Engineer: A phenylalanine sits on a strand near the N-terminus of our target, an SMI1/KNR4 family protein from Actinospica. The binder is a 94-residue minibinder.

The target sequence is: MLDTFFVNAPEGARWPLDIDTLDQHLQERFPGMNGWIRNAPALGQDYLDFDIVLDGSRRTGSYYGGGPLILNDGDAEDWAPTIAWLLSLLPSGTPAVAMRESNPEAITPLPADPSPVQIQQILEQIAPE

The starting design is: QRRRSLVIIRIRIIVINEDGEEEEREEYSLPTDDIEEAFEAVNEILEDAEDLEVIEEEEYETENAFVREIKYRSRDSDGDRIDYDVRILVMYEN

Analyst: All structures and binding changes here are computed, not measured, and reflect how a structure prediction model rates each variant's interface.

Engineer: The mutations are all in the binder. What does methionine 91 to histidine do, in strand 5?

Analyst: Computed binding stays about level. Neither the starting design nor this variant can be placed reliably on the target, so there are no contacts to compare. Met91 stays.

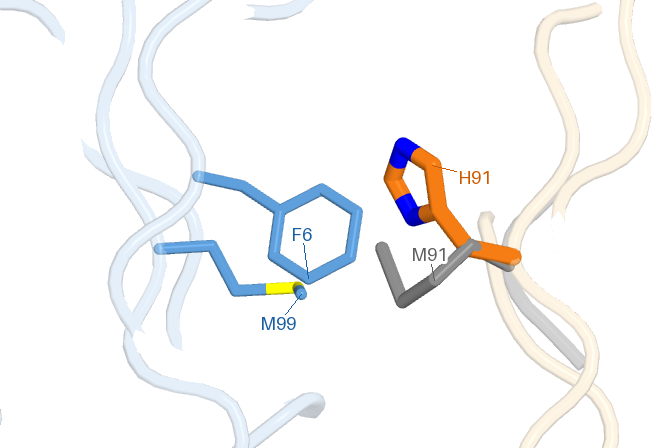
Methionine 91 to histidine, with the old side chain gray, the new one orange, and target Phe6 and Met99 blue. In every panel, a dashed line is a polar contact in that particular model; the description keeps to bonds found in a majority of the models.

Engineer: What about arginine 10 to histidine in strand 1, with glutamate 93 to valine in a loop?

Analyst: The modelled interaction gets stronger, and both are kept. A definite pose emerges, with binder His10 against target Thr4, Phe6 and Glu101, and binder Val93 against target Pro68. Less charged side chains may suit those nonpolar rings, though neither mutation can be credited alone.

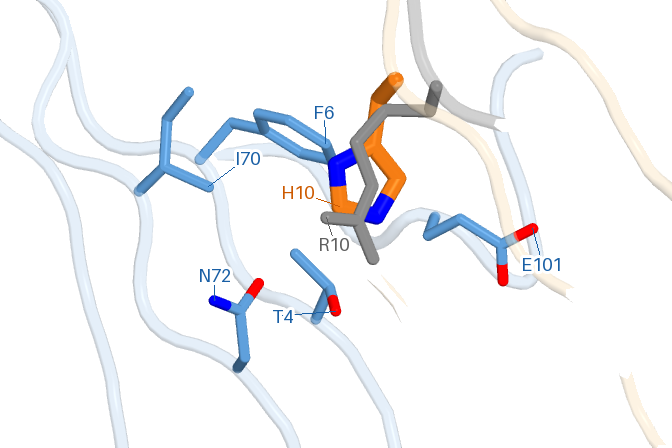
Arginine 10 to histidine, with target Thr4, Phe6 and Glu101.

Engineer: And isoleucine 8 to valine in strand 1, with valine 67 to phenylalanine in strand 4?

Analyst: This is expected to be a far weaker binder than the best design so far, so both are dropped. Binder Ile8 rests on target Tyr64, Pro68 and Ile70, and binder Val67 on target Pro104, but the variant has no dependable pose. Shrinking one side chain may leave a gap, or enlarging the other may cause crowding.

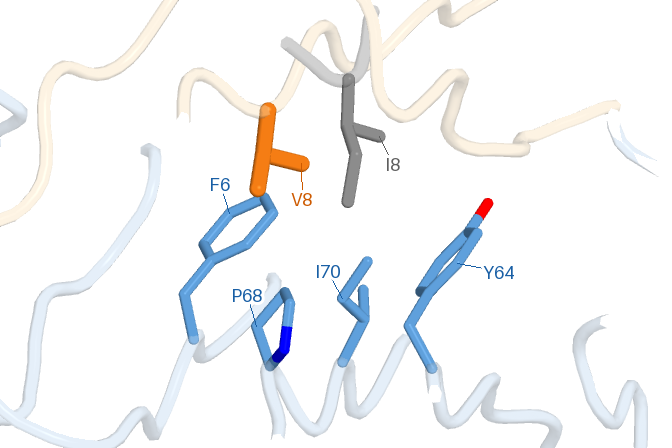
Isoleucine 8 to valine, with target Tyr64, Pro68 and Ile70.

Engineer: How does asparagine 64 to alanine fare, in a loop?

Analyst: It is predicted to stabilize the complex and carries forward. Asparagine touches target Ile107, while alanine also reaches Met99, and a methyl probably suits these hydrophobic neighbours better than an amide. Binder Tyr60, Arg87 and Asn94 gain contacts with target Glu105, Pro104 and Ala13, respectively.

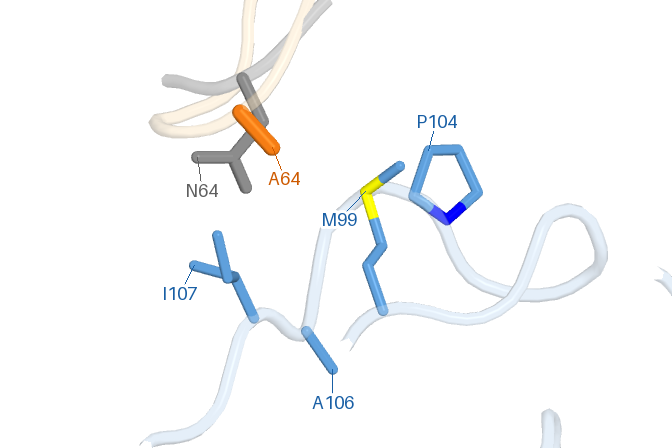
Asparagine 64 to alanine, with target Met99, Pro104 and Ile107.

Engineer: What happens with isoleucine 8 to leucine?

Analyst: Computed binding hardly moves, so Ile8 remains. Leucine holds on to target Tyr64 and Pro68 but lets go of Ile70, suggesting that an equally sized hydrophobic side chain can stand in here.

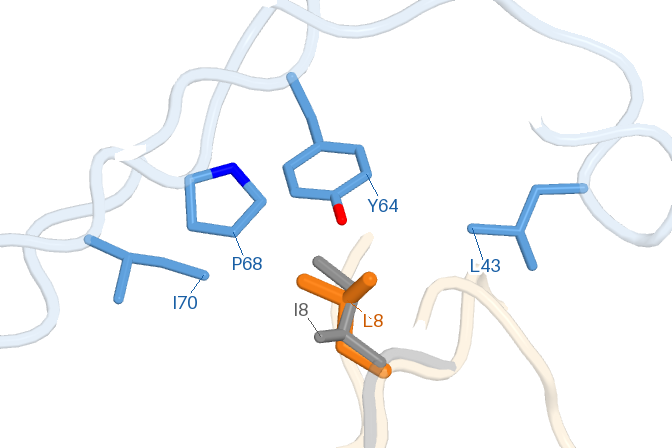
Isoleucine 8 to leucine, with target Tyr64, Pro68 and Ile70.

Engineer: And valine 7 to arginine, next door in strand 1?

Analyst: It is expected neither to help nor to hurt, and is not adopted. Either side chain only grazes target Leu43. Binder Leu6 and Pro31 lose contact with that leucine, and binder Ile8 with target Pro68, at no evident cost.

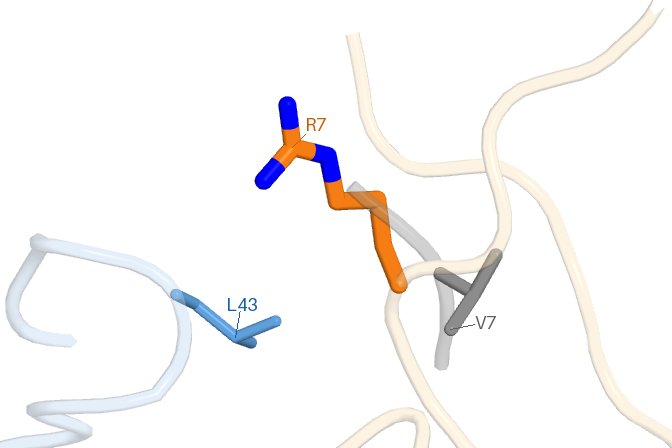
Valine 7 to arginine, with target Leu43.

Engineer: What about alanine 65 to proline, in strand 4?

Analyst: Computed binding goes down sharply, so Ala65 stays. Alanine has no consistent partner, whereas proline meets target Met99 and Pro104. However, binder Thr62 loses its packing and hydrogen bond with target Pro104, and binder Ala64 leaves target Met99. Proline is rigid and lacks a backbone NH, so it may distort the strand and displace its neighbours.

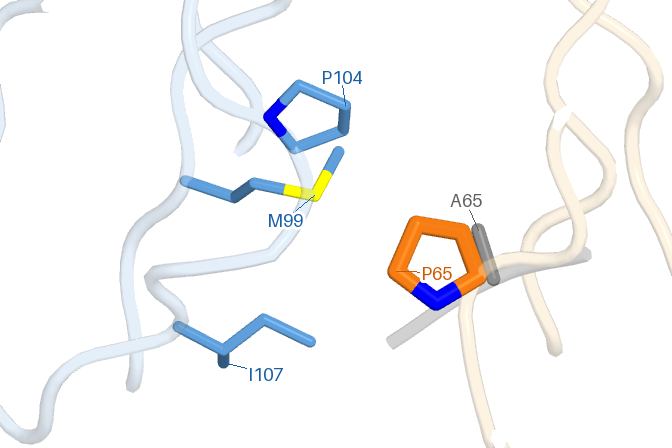
Alanine 65 to proline, with target Met99, Pro104 and Ile107.

Engineer: Take isoleucine 8 to tryptophan, with leucine 89 to lysine in strand 5.

Analyst: The pair is predicted to destabilize the complex severely and is discarded. Beforehand, binder Ile8 lies against target Tyr64, Pro68 and Ile70, and binder Leu89 against target Phe6, Glu101 and Pro104. Afterwards the placement is uncertain. Tryptophan's bulk, lysine's charge among nonpolar rings, or both could be responsible.

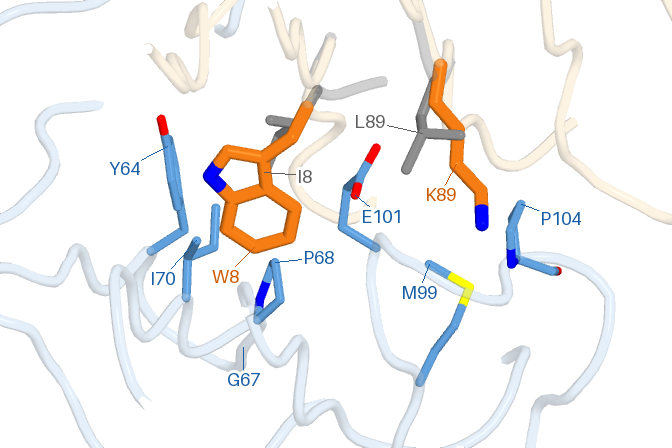
Isoleucine 8 to tryptophan and leucine 89 to lysine, laid onto the earlier pose, with target Tyr64, Pro68, Glu101 and Pro104.

Engineer: How about leucine 6 to lysine in a loop, with methionine 91 to leucine?

Analyst: This variant is expected to be a stronger binder and becomes the best design so far. Binder Lys6 keeps the contact with target Leu43 and adds a hydrogen bond to its backbone. Binder Leu91 retains target Phe6 but gives up Met99. Elsewhere, binder Asn94 gains a hydrogen bond to the backbone of target Ala9, while binder Ile8 and Pro31 lose target Ile70 and Leu43, respectively. The new bonds may outweigh the lost packing, but the mutations' effects cannot be separated.

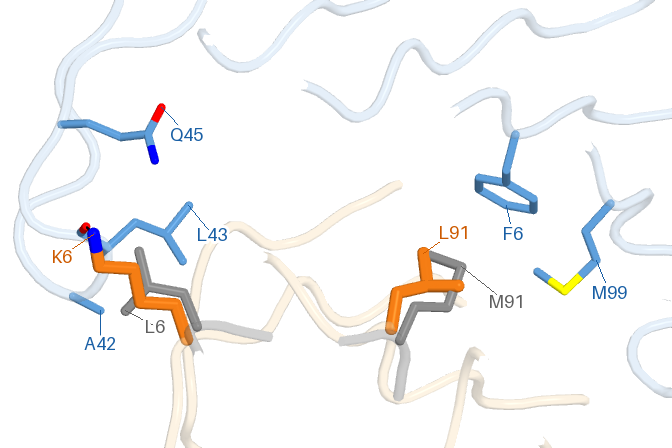
Leucine 6 to lysine and methionine 91 to leucine, with target Phe6, Leu43 and Met99.

Engineer: And lysine 6 to isoleucine, with tyrosine 60 to lysine in strand 3?

Analyst: The modelled interaction gets much weaker, and neither is kept. Binder Lys6 engages target Leu43 and binder Tyr60 leans on target Glu105, but the variant settles into no clear pose. Lysine near a glutamate looks attractive, yet the contacts cannot say which mutation is at fault.

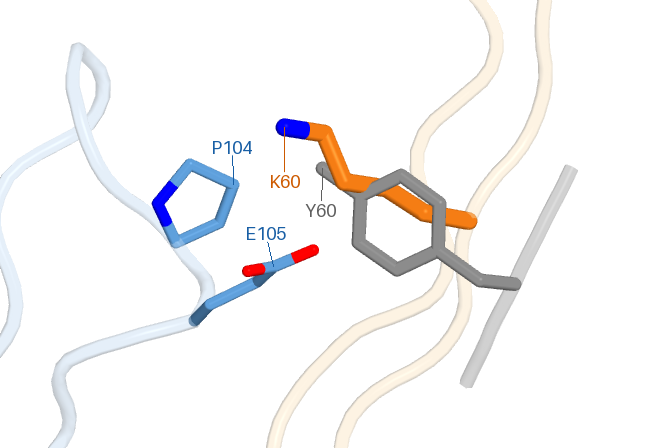
Tyrosine 60 to lysine, with target Pro104 and Glu105.

Engineer: What does arginine 3 to leucine do, in the N-terminal loop?

Analyst: Predicted binding is much the same, so Arg3 stays. Neither residue touches the target consistently, and binder Val93 slips off target Pro68 without apparent penalty.

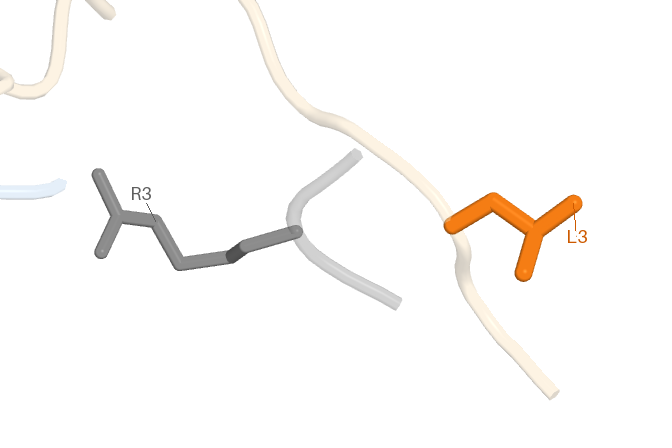
Arginine 3 to leucine, with the old binder laid onto the new pose and no target residue near enough to draw.

Engineer: Suppose lysine 6 to isoleucine comes with isoleucine 8 to tyrosine.

Analyst: That is expected to hurt badly, and both are rejected. Binder Ile6 loses lysine's hold on target Leu43. Binder position 8 trades target Tyr64 and Pro68 for Phe6, Ile70 and Glu101, hydrogen bonding to the glutamate. Binder Val7 picks up target Tyr64, but binder His10 swaps target Phe6 for Glu101, and binder Arg12 loses its packing and salt bridge with that glutamate. Tyrosine may be displacing established partners, although neither mutation appears alone.

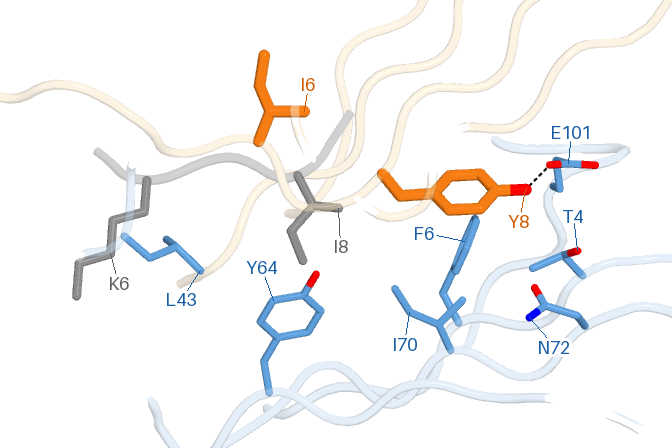
Isoleucine 8 to tyrosine and lysine 6 to isoleucine, with target Phe6, Leu43, Tyr64 and Glu101.

Engineer: What about glutamate 27 to valine, in strand 2?

Analyst: Computed binding goes up, and valine is kept. The glutamate hydrogen bonds to target Thr4 but sits near target Glu101, another negative charge. Valine rests against target Asn72 and plausibly relieves that repulsion. Binder Arg25 now bonds to target Thr4 and touches Leu2 and Asp3, while binder Asn94 loses its bond to target Ala9.

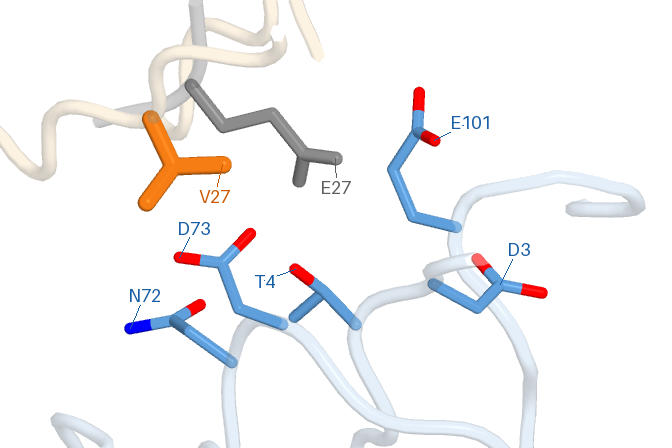
Glutamate 27 to valine, with target Thr4, Asn72 and Glu101.

Engineer: And leucine 89 to arginine?

Analyst: It is predicted to destabilize the complex greatly, so Leu89 remains. Arginine still touches target Phe6 and Pro104, and replaces packing against Glu101 with a hydrogen bond to its backbone. But binder Arg25 and Thr62 lose their hydrogen bonds to target Thr4 and Pro104, and binder Glu69 comes near the like-charged target Glu129. A long, charged side chain seems to fit poorly here, consistent with the variant carrying lysine.

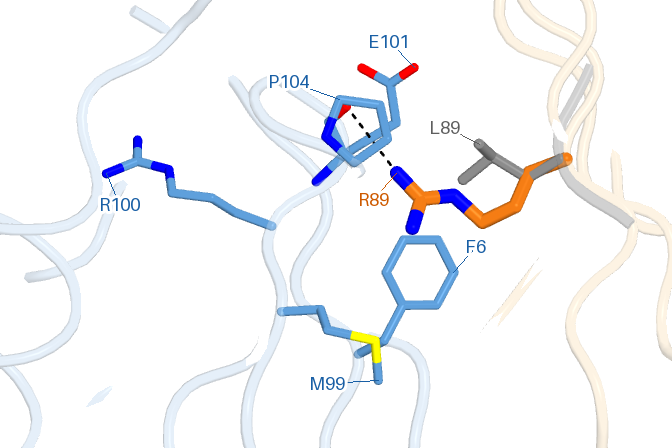
Leucine 89 to arginine, with target Phe6, Glu101 and Pro104.

Engineer: How does serine 29 to asparagine fare, in strand 2?

Analyst: The modelled interaction is essentially unchanged, and Ser29 stays. Serine brushes target Tyr64 and Ile70, whereas asparagine hydrogen bonds to target Ser62. Binder Glu63 also moves away from target Glu11. The contacts don't explain why this brings no gain.

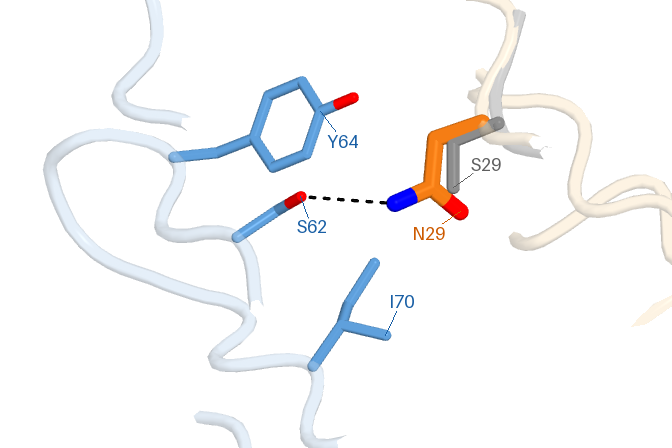
Serine 29 to asparagine, with target Ser62, Tyr64 and Ile70.

Engineer: And tyrosine 92 to proline, in strand 5?

Analyst: Computed binding holds roughly steady, so Tyr92 is retained. Tyrosine skims target Asn8, and proline skims both Asn8 and Pro68. Binder Ile8 and Tyr60 lose target Pro68 and Glu105, respectively, perhaps offset by binder Glu63 parting from target Glu11.

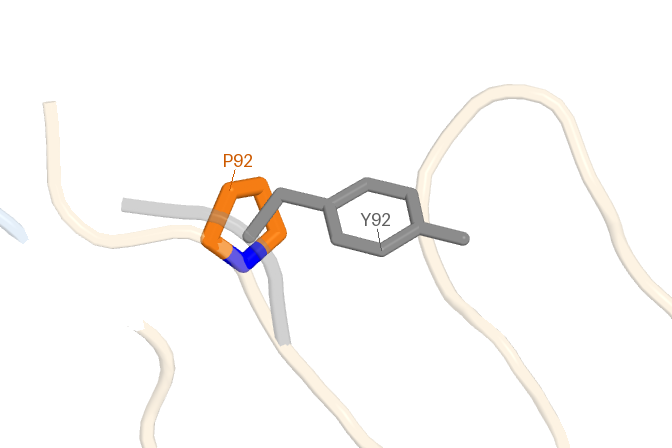
Tyrosine 92 to proline, with no target residue close enough to show.

Engineer: Which design comes out best overall?

Analyst: The one carrying Lys6, His10, Val27, Ala64, Leu91 and Val93. It is expected to be a far stronger binder than the start, and its interface is predicted with confidence.

Its sequence is: QRRRSKVIIHIRIIVINEDGEEEEREVYSLPTDDIEEAFEAVNEILEDAEDLEVIEEEEYETEAAFVREIKYRSRDSDGDRIDYDVRILVLYVN

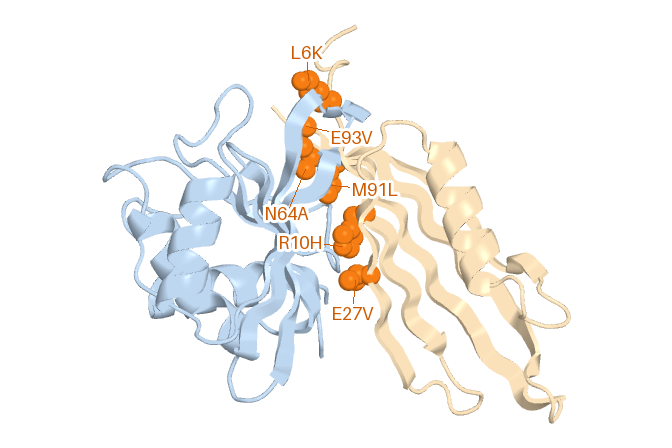
The whole final complex, with the target pale blue, the binder pale orange, and side chains that differ from the start as orange spheres.

Engineer: So what does this target want from a binder?

Analyst: The predictions favor modestly sized, mostly nonpolar side chains over its hydrophobic surface. Binder His10, Leu89 and Leu91 surround target Phe6, while binder Ile8 and Val93 cover target Pro68, with leucine also tolerated at position 8. Binder Val67 and Leu89 meet target Pro104, and a small alanine at binder position 64 suits target Met99 and Ile107.

Around that core, they favor matched charges and backbone hydrogen bonds. Binder Arg12, Arg25 and Arg87 form salt bridges with target Glu101, and valine is preferred to glutamate at nearby binder position 27. Binder Thr62 bonds to the backbone of target Pro104, binder Asn94 to the target loop from Pro10 to Arg14, and binder Lys6 lies against target Leu43.

On the binder, the predictions argue against positive charge at position 89 and proline at 65, even though both can make new contacts. Valine or aromatics at 8, isoleucine at 6, lysine at 60 and phenylalanine at 67 are also suspect, but that evidence comes only from paired mutations.